Editing a nanobody against a mycobacteriophage Gene 61 protein

The target is Gene 61 protein from a Mycobacterium phage.

Target sequence: MRRVLITGSRVWKDRTTVWDALADELHRSPYGLVVVHGGARGADDIADRWAWGMRQEGFNVTPELHRADWEWHGKKAGVLRNIEMVRAGADVCLAFPLGRSVGTRHCMREAQKAGIPVINFGDKP

Starting nanobody (VHH), numbered sequentially along the chain: QLQLVESGGGLVQAGGSMRLSCAASRNSFPIWMGWHRQAPGKQRELVAKISGTIIEYADSVKGRFTISRDNTKNTVYLQMNSLKVEDTAVYYCAAKRLFEDHLYWGQGTQVTVSS

Structure prediction before any mutation:
Amino acid sequence: MRRVLITGSRVWKDRTTVWDALADELHRSPYGLVVVHGGARGADDIADRWAWGMRQEGFNVTPELHRADWEWHGKKAGVLRNIEMVRAGADVCLAFPLGRSVGTRHCMREAQKAGIPVINFGDKP
Amino acid sequence: QLQLVESGGGLVQAGGSMRLSCAASRNSFPIWMGWHRQAPGKQRELVAKISGTIIEYADSVKGRFTISRDNTKNTVYLQMNSLKVEDTAVYYCAAKRLFEDHLYWGQGTQVTVSS
Repeated sequence: MRRVLITGSRVWKDRTTVWDALADELHRSPYGLVVVHGGARGADDIADRWAWGMRQEGFNVTPELHRADWEWHGKKAGVLRNIEMVRAGADVCLAFPLGRSVGTRHCMREAQKAGIPVINFGDKP
Repeated sequence: QLQLVESGGGLVQAGGSMRLSCAASRNSFPIWMGWHRQAPGKQRELVAKISGTIIEYADSVKGRFTISRDNTKNTVYLQMNSLKVEDTAVYYCAAKRLFEDHLYWGQGTQVTVSS
């Protein structure tokens, strides 16, 4: 199964860009798609809803959720969750940063370090 | 914008076979694709539709027609076997995108089954 890592702004609203990016990855995957995301609002939520919608229609698409544990890790929770997602592995990272998007850009850098190709659909650095 | 490009169709003798194809534009991934048909003076009716692995057929074509989908080509196929004069119609490719209510339609292709 092809694994797609989603990272992006919590205020990302352009659903079509996220949907089209995911659809393009599904075309490349004869055996299906795993949508790896952090469970945040914005880009993560859009991707999650797309994955469940496609799954409900019988496509082999599986959301894989990695929530940050703010209760146990406090301020580090987001960074630790990003590292966890990258270590779980992905074939590509689809990124949707807006403005500074510190968490999103951190995830992008971790993916690059791990040799995961990153496609940026949002604001440039 | 979802565009549908149909191919196939034509004249065939009863008992014969025919294959229809319909390709959807690359940057769309319809949640389902399928075929409807309309005979002269009749209402357009569903023939077959397919989403992921979920398939539906009209009762009149079960056992004779097979629908399949190639997601890497974003293309749907309708294999029509044991054709009858009653199958004569214009066949329209149809598709629906996730989170949209309306259907997209192809231009239609004539299938004529002669006795």

All structures and binding effects here are computed predictions, not experimental measurements.

The first trial changes the binder's Arg26 to Tyr in CDR1 and Phe99 to Asp in CDR3, and predicted binding is about the same. The backbone of Arg26 hydrogen bonds to target His27, whereas Tyr26 hydrogen bonds to target Asp24 and lies against both residues. Phe99 rests on target Trp19 and Arg49; Asp99 keeps the Trp19 contact and forms a salt bridge with target Arg15. Contacts in CDR2 also rearrange, and binder Leu98 leaves target Trp50. The edits may each be neutral or may cancel. The starting design remains the parent sequence, the best so far and the one that receives the next edits.

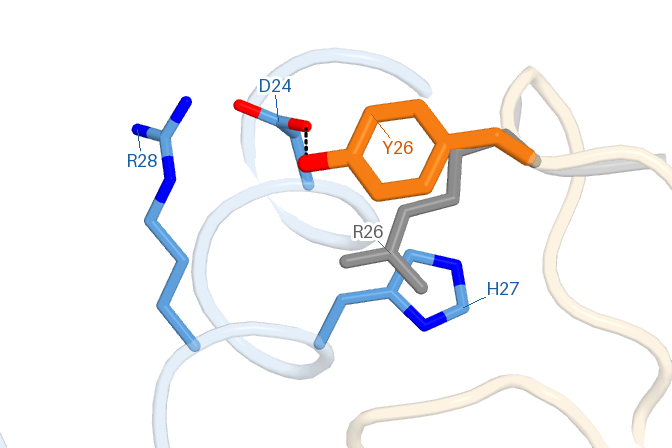
Binder Arg26 to Tyr, with the old side chain in gray, the new one in orange, and target Asp24, His27 and Arg28 in blue. Each close-up shows one of several predicted models, with close polar atoms joined by dashes; the text follows the consensus of the predictions, so the two can differ.

Trial 2 pairs Ser28 to Thr in CDR1 with Ser51 to Gln in CDR2, and the design ranks higher. Thr28 keeps serine's backbone hydrogen bond to target His27. Ser51 lies against target Glu57 and bonds to its backbone, while the longer Gln51 bonds to its side chain, a good partner for an amide. Binder Ile31 gains contact with target Phe59 as binder Arg69 loses it, and binder Gly52 gives up a backbone bond to target Glu57. This trial cannot divide the credit, and both edits enter the parent sequence.

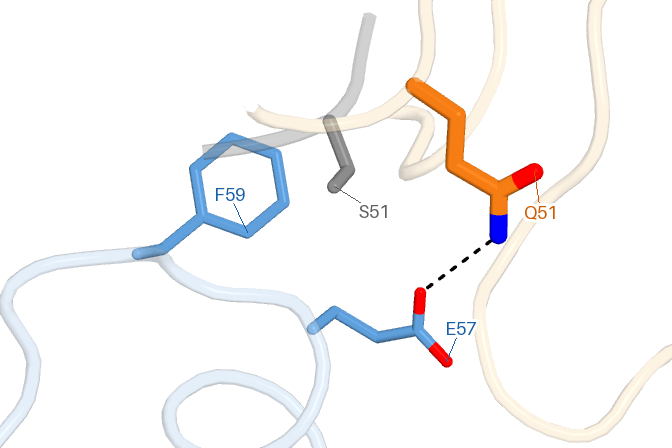
Binder Ser51 to Gln, shown with target Glu57 and Phe59.

Trial 3 combines Ile31 to Val in CDR1 with Lys96 to Arg in CDR3, and computed binding goes down. Ile31 touches target Glu57 and Phe59, but valine, one carbon smaller, reaches only Glu57. Neither residue at position 96 has a lasting target contact. Elsewhere, binder Arg26 changes how it holds target His27, and binder Asn71 meets target Phe59. Poorer packing at position 31 is a possible cause, though the edits are not separated here. Neither is kept.

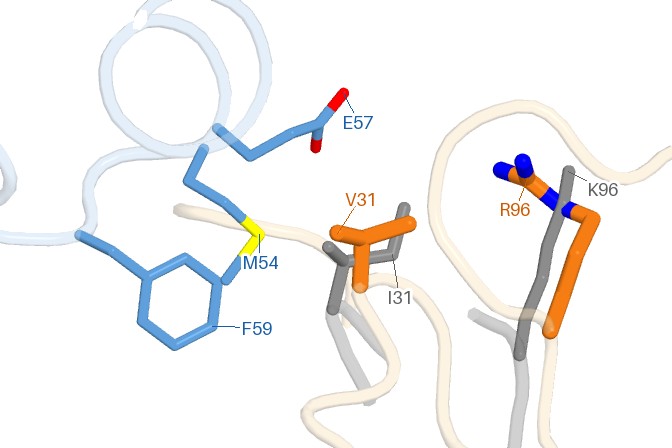
Binder Ile31 to Val and Lys96 to Arg, with target Met54, Glu57 and Phe59.

In trial 4, Arg26 to Glu gives a predicted loss. In the parent sequence, Arg26 forms a salt bridge with target Asp24 and a backbone hydrogen bond to target His27, although it sits near the like charge of target Arg28. Glu26 only grazes Asp24 and His27. Placing a carboxylate beside Asp24 probably costs more than relieving the repulsion from Arg28 returns, and arginine stays.

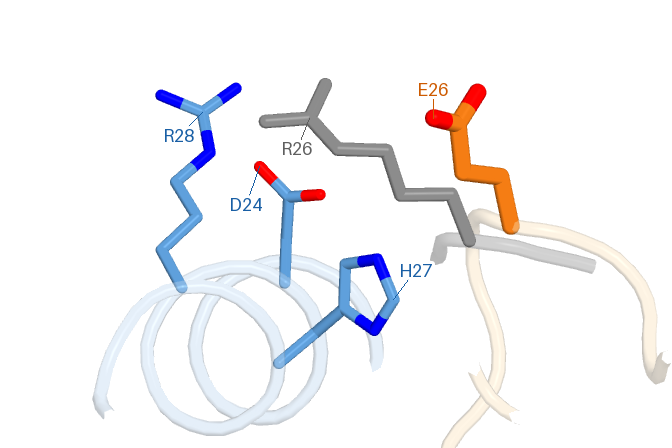
Binder Arg26 to Glu beside target Asp24, His27 and Arg28.

Trial 5 changes Arg26 to Asp, and predicted binding is again weaker. The shorter acid also loses the salt bridge and backbone bond, hardly reaching target Asp24 and His27. Binder Phe29 additionally slips off target Ala23 and His27, and binder Ile31 off target Phe59. Together, the two acids suggest that negative charge suits this position poorly. The edit is dropped.

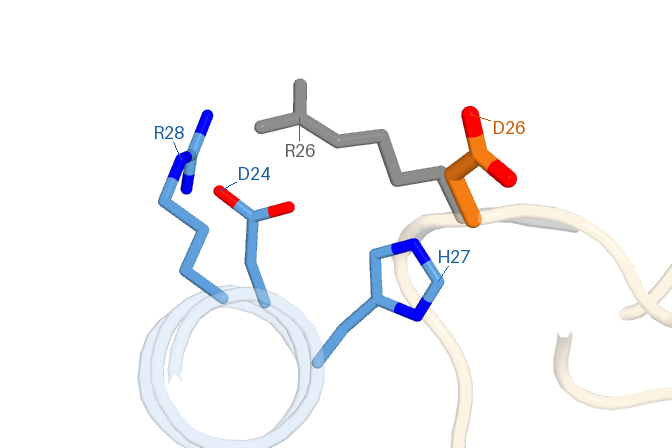
Binder Arg26 to Asp, with target Asp24, His27 and Arg28.

Trial 6 makes Thr28 to Ser and, in CDR3, Leu98 to Pro, and the design ranks far lower. In the parent sequence, Thr28 bonds through its backbone to target His27, and Leu98 covers a nonpolar patch of target Trp50, Gly53 and Met54. The variant has no reliable modelled placement, so its contacts cannot be read. Proline could both shrink that coverage and constrain the loop, but this pair alone cannot assign the blame. Both edits are discarded.

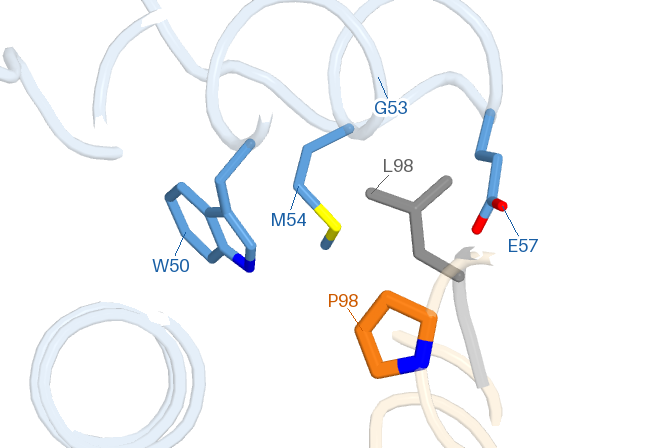
Binder Leu98 to Pro, with target Trp50, Gly53, Met54 and Glu57.

Trial 7 makes Thr28 to Ser alone, and computed binding goes down. Ser28 loses the backbone bond to target His27 and merely brushes target Ala23, while binder Arg26 loses its own backbone bond to His27. Since these bonds come from the main chain, threonine's branched side chain may help by shaping the loop. Thr28 stays. This reversal supports a role for it in trial 2, and implies that proline adds to the much larger loss in trial 6.

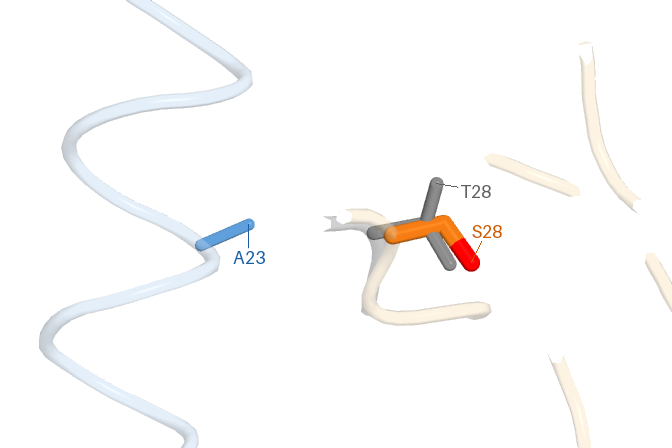
Binder Thr28 to Ser near target Ala23.

With Leu98 to Lys in trial 8, predicted binding is far weaker. Leucine's fit against target Trp50, Gly53 and Met54 gives way to a complex too uncertain to interpret. Burying a charged amine on a nonpolar surface means stripping away its water with little compensation, which plausibly explains the result. The parent sequence is unchanged.

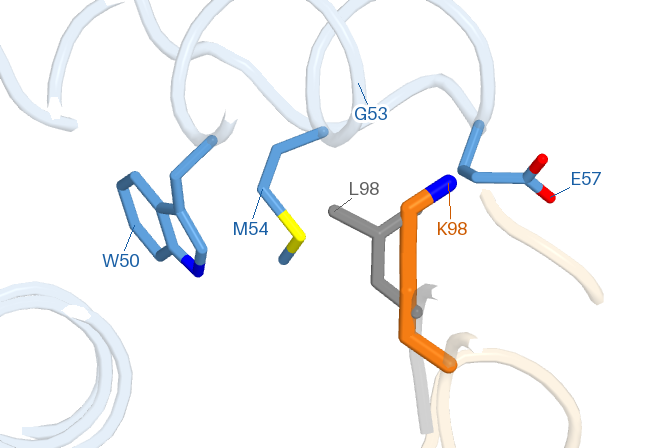
Binder Leu98 to Lys, with target Trp50, Gly53, Met54 and Glu57.

Trial 9, Leu98 to Met, also brings a large predicted loss. Methionine is hydrophobic and close to leucine in size, yet no dependable arrangement replaces the packing on target Trp50, Gly53 and Met54. Nonpolar character alone therefore seems insufficient. Leucine's compact, forked shape may be what fits where the target's glycine leaves room, and Leu98 is retained.

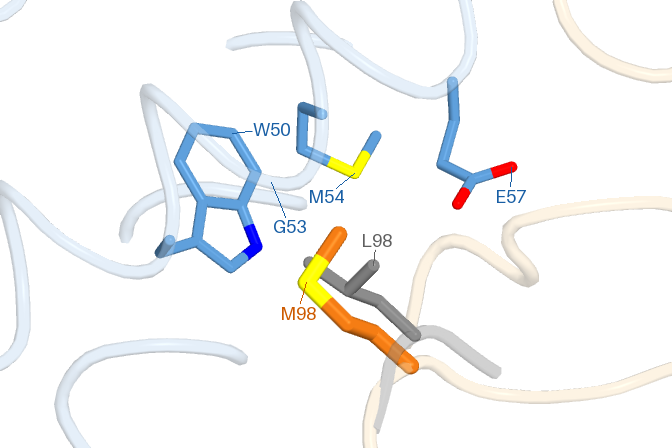
Binder Leu98 to Met, with target Trp50, Gly53, Met54 and Glu57.

Trial 10 joins Thr28 to His with Ile31 to Arg, and the design ranks far lower. The old residues supply a backbone bond to target His27 and packing on target Glu57 and Phe59; the new ones cannot be placed with confidence. Arginine could in principle pair with Glu57, but larger side chains may crowd the interface or reshape CDR1. Either edit could be responsible, and neither goes forward.

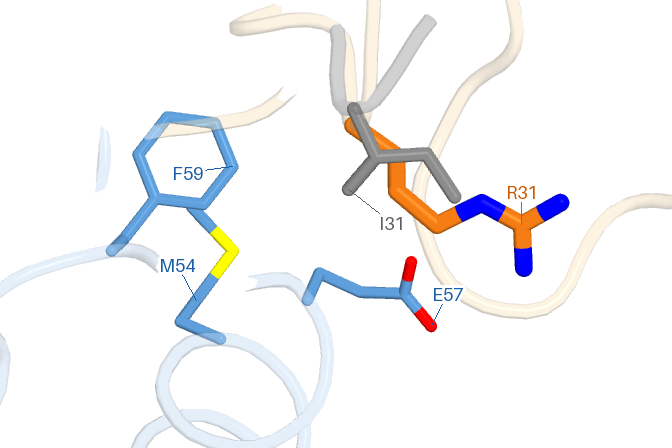
Binder Ile31 to Arg, with target Met54, Glu57 and Phe59.

In trial 11, Phe29 to Tyr in CDR1 sends computed binding sharply down. Phe29 nestles among target Ala23, Leu26, His27, Met54 and Phe59, a mostly nonpolar pocket. Tyrosine adds only a hydroxyl, yet the binder's position becomes uncertain. The pocket may lack the room or the hydrogen-bonding partner that a buried hydroxyl needs. Phenylalanine stays.

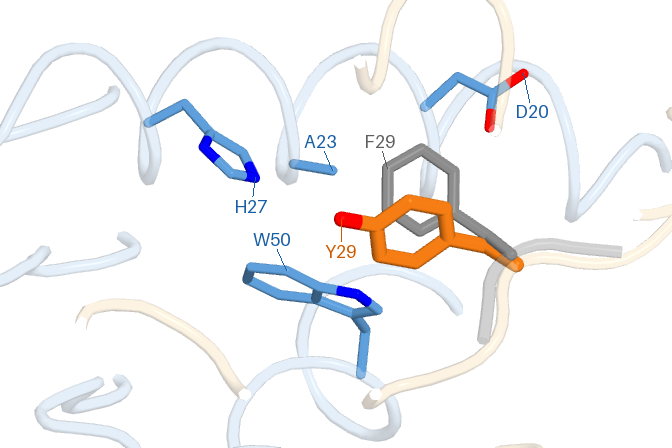
Binder Phe29 to Tyr, with the old binder laid onto the new pose and target Asp20, Ala23, His27 and Trp50 drawn.

Trial 12 changes Phe99 to Val, making predicted binding much weaker. In the parent sequence, the Phe99 ring lies against target Trp19, Arg49 and Trp50. The variant yields no trustworthy contacts, but valine is probably too short to span these residues. Nor can it form the salt bridge that may compensate for the missing ring in the Asp99 variant of trial 1. The edit is not kept.

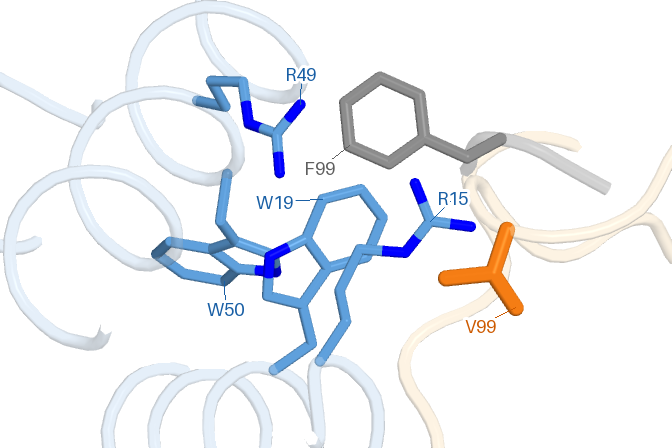
Binder Phe99 to Val, with target Arg15, Trp19, Arg49 and Trp50.

Arg26 to Trp, in trial 13, ranks slightly lower. Trp26 preserves the backbone bond to target His27 and replaces the salt bridge to target Asp24 with a hydrogen bond, while binder Ile31 loses target Phe59. As with tyrosine in trial 1, a neutral donor seems able to do much of arginine's job, which the acids cannot. The parent sequence keeps Arg26.

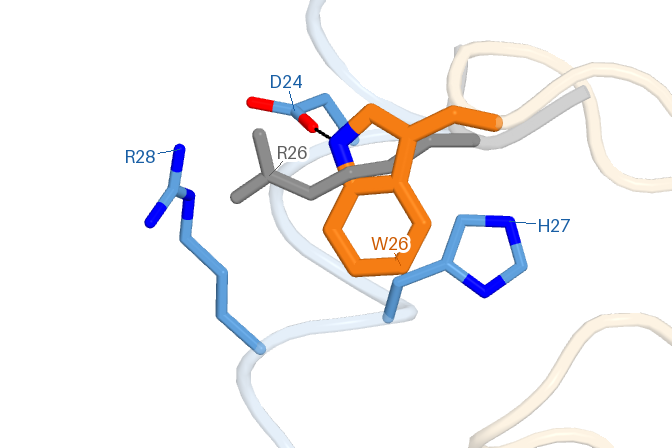
Binder Arg26 to Trp beside target Asp24, His27 and Arg28.

Trial 14 changes Gly52 to Ala in CDR2, and predicted binding is stronger. Glycine makes only glancing contact with target Glu57, whereas alanine settles against Gly58 and Phe59 in the adjoining target loop. Its methyl group probably fills a small gap, adding nonpolar contact, and may also steady the binder's backbone. Ala52 joins the parent sequence.

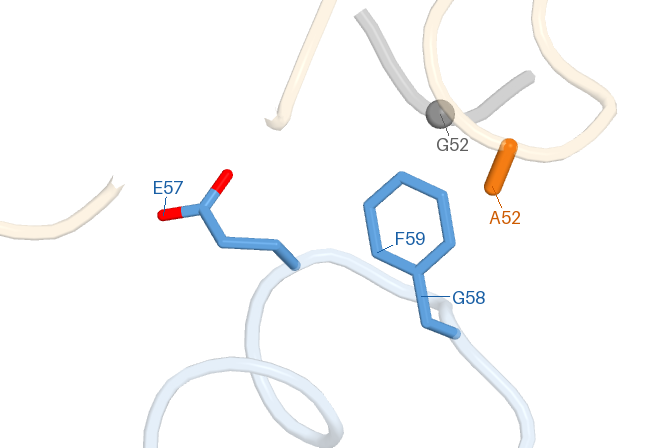
Binder Gly52 to Ala, with target Glu57, Gly58 and Phe59.

In trial 15, Arg97 to Leu in CDR3 gives a slight predicted gain. Arg97 forms a salt bridge with target Asp20, and Leu97 has no persistent target contact, so the contacts do not explain the result. An exposed salt bridge can be worth little because both charges already interact well with water, which may be why this one is dispensable. Leu97 is carried forward.

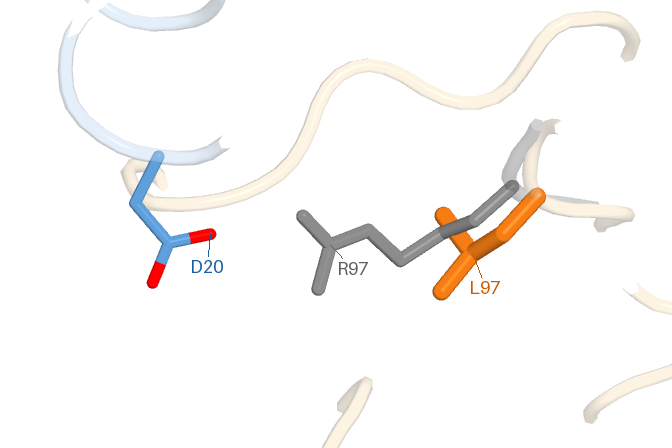
Binder Arg97 to Leu, shown with target Asp20.

Trial 16 combines Phe29 to Tyr with Phe99 to Leu, and computed binding goes far down. Tyr29 touches the same pocket residues as phenylalanine, while Leu99 keeps target Trp19 but loses Trp50. Binder Leu98 gains target Trp19, but the backbone bond from binder Arg26 to target His27 disappears, as does the bond from binder Gln51 to the backbone of target Glu57. Given trial 11, tyrosine is a likely contributor, since having the same neighbours need not mean fitting them equally well. The share due to Leu99 is unknown, and both edits are dropped.

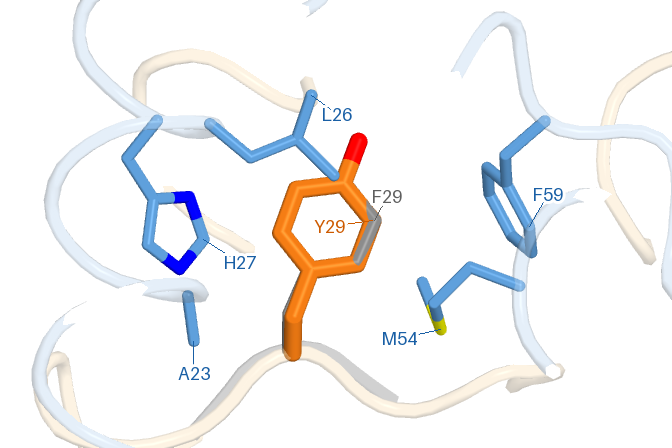
Binder Phe29 to Tyr among target Ala23, Leu26, His27, Met54 and Phe59.

Trial 17 makes Ile31 to Val alone, and predicted binding is essentially unchanged. This time valine retains target Glu57 and Phe59 and also touches Met54. Binder Asn74 gains a hydrogen bond to target His27, while binder Gln51 loses its bond to the target Glu57 backbone and binder Phe99 leaves target Trp50. These shifts may balance out, and Ile31 remains.

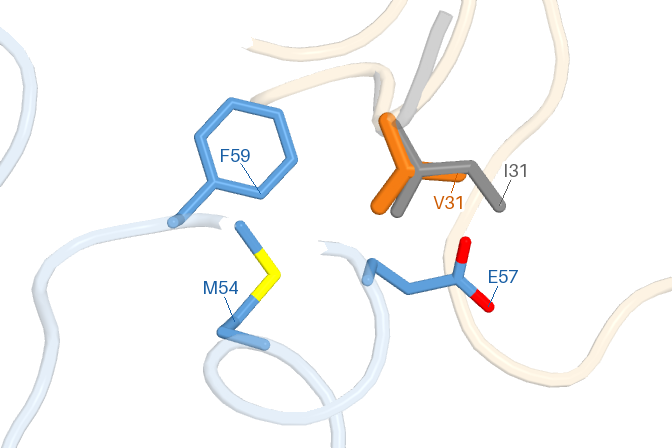
Binder Ile31 to Val, with target Met54, Glu57 and Phe59.

Trial 18 makes Lys96 to Arg alone, and the design ranks about level with the parent sequence. Both side chains are positive and neither steadily engages the target, though binder Asn74 again gains a bond to target His27. Lys96 stays. The two edits of trial 3 are thus each tolerated singly, but the parent sequence has changed since then, so that loss could reflect either their combination or the earlier background.

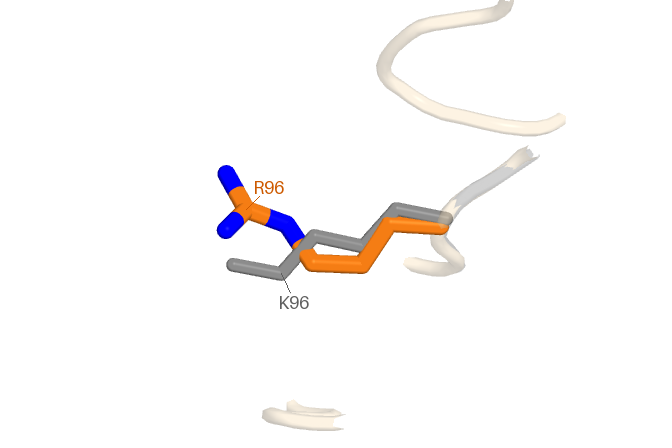
Binder Lys96 to Arg, with no target residue close enough to be drawn.

The best design overall carries Ser28 to Thr, Ser51 to Gln, Gly52 to Ala and Arg97 to Leu. It ranks far higher than the starting nanobody, and its interface is predicted with moderate confidence.

Final sequence: QLQLVESGGGLVQAGGSMRLSCAASRNTFPIWMGWHRQAPGKQRELVAKIQATIIEYADSVKGRFTISRDNTKNTVYLQMNSLKVEDTAVYYCAAKLLFEDHLYWGQGTQVTVSS

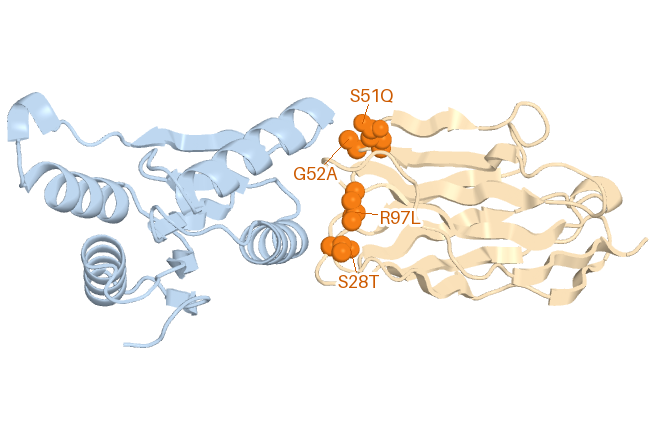
The whole final complex, with the target in pale blue, the binder in pale orange, and side chains that differ from the start as orange spheres.

Against this target, the predictions favor closely fitted nonpolar side chains at the heart of the interface. Binder Phe29 occupies the pocket of target Ala23, Leu26, His27, Met54 and Phe59; binder Leu98 covers target Trp50, Gly53 and Met54; and binder Phe99 lies on target Trp19 and Trp50. Near target Phe59, they favor alanine over glycine at binder position 52, with isoleucine, or valine in the final background, at position 31.

Around this core, they favor a hydrogen-bond donor at binder position 26, with arginine pairing well with target Asp24, and Thr28 to support the backbone bonds to target His27. Binder Gln51 bonds to target Glu57, although its effect is never isolated, and the salt bridge from binder position 97 appears unnecessary. The predictions disfavor acids at position 26, serine at 28, tyrosine at 29, valine at 99, His28 combined with Arg31, and every replacement tried for Leu98, even one as similar as methionine.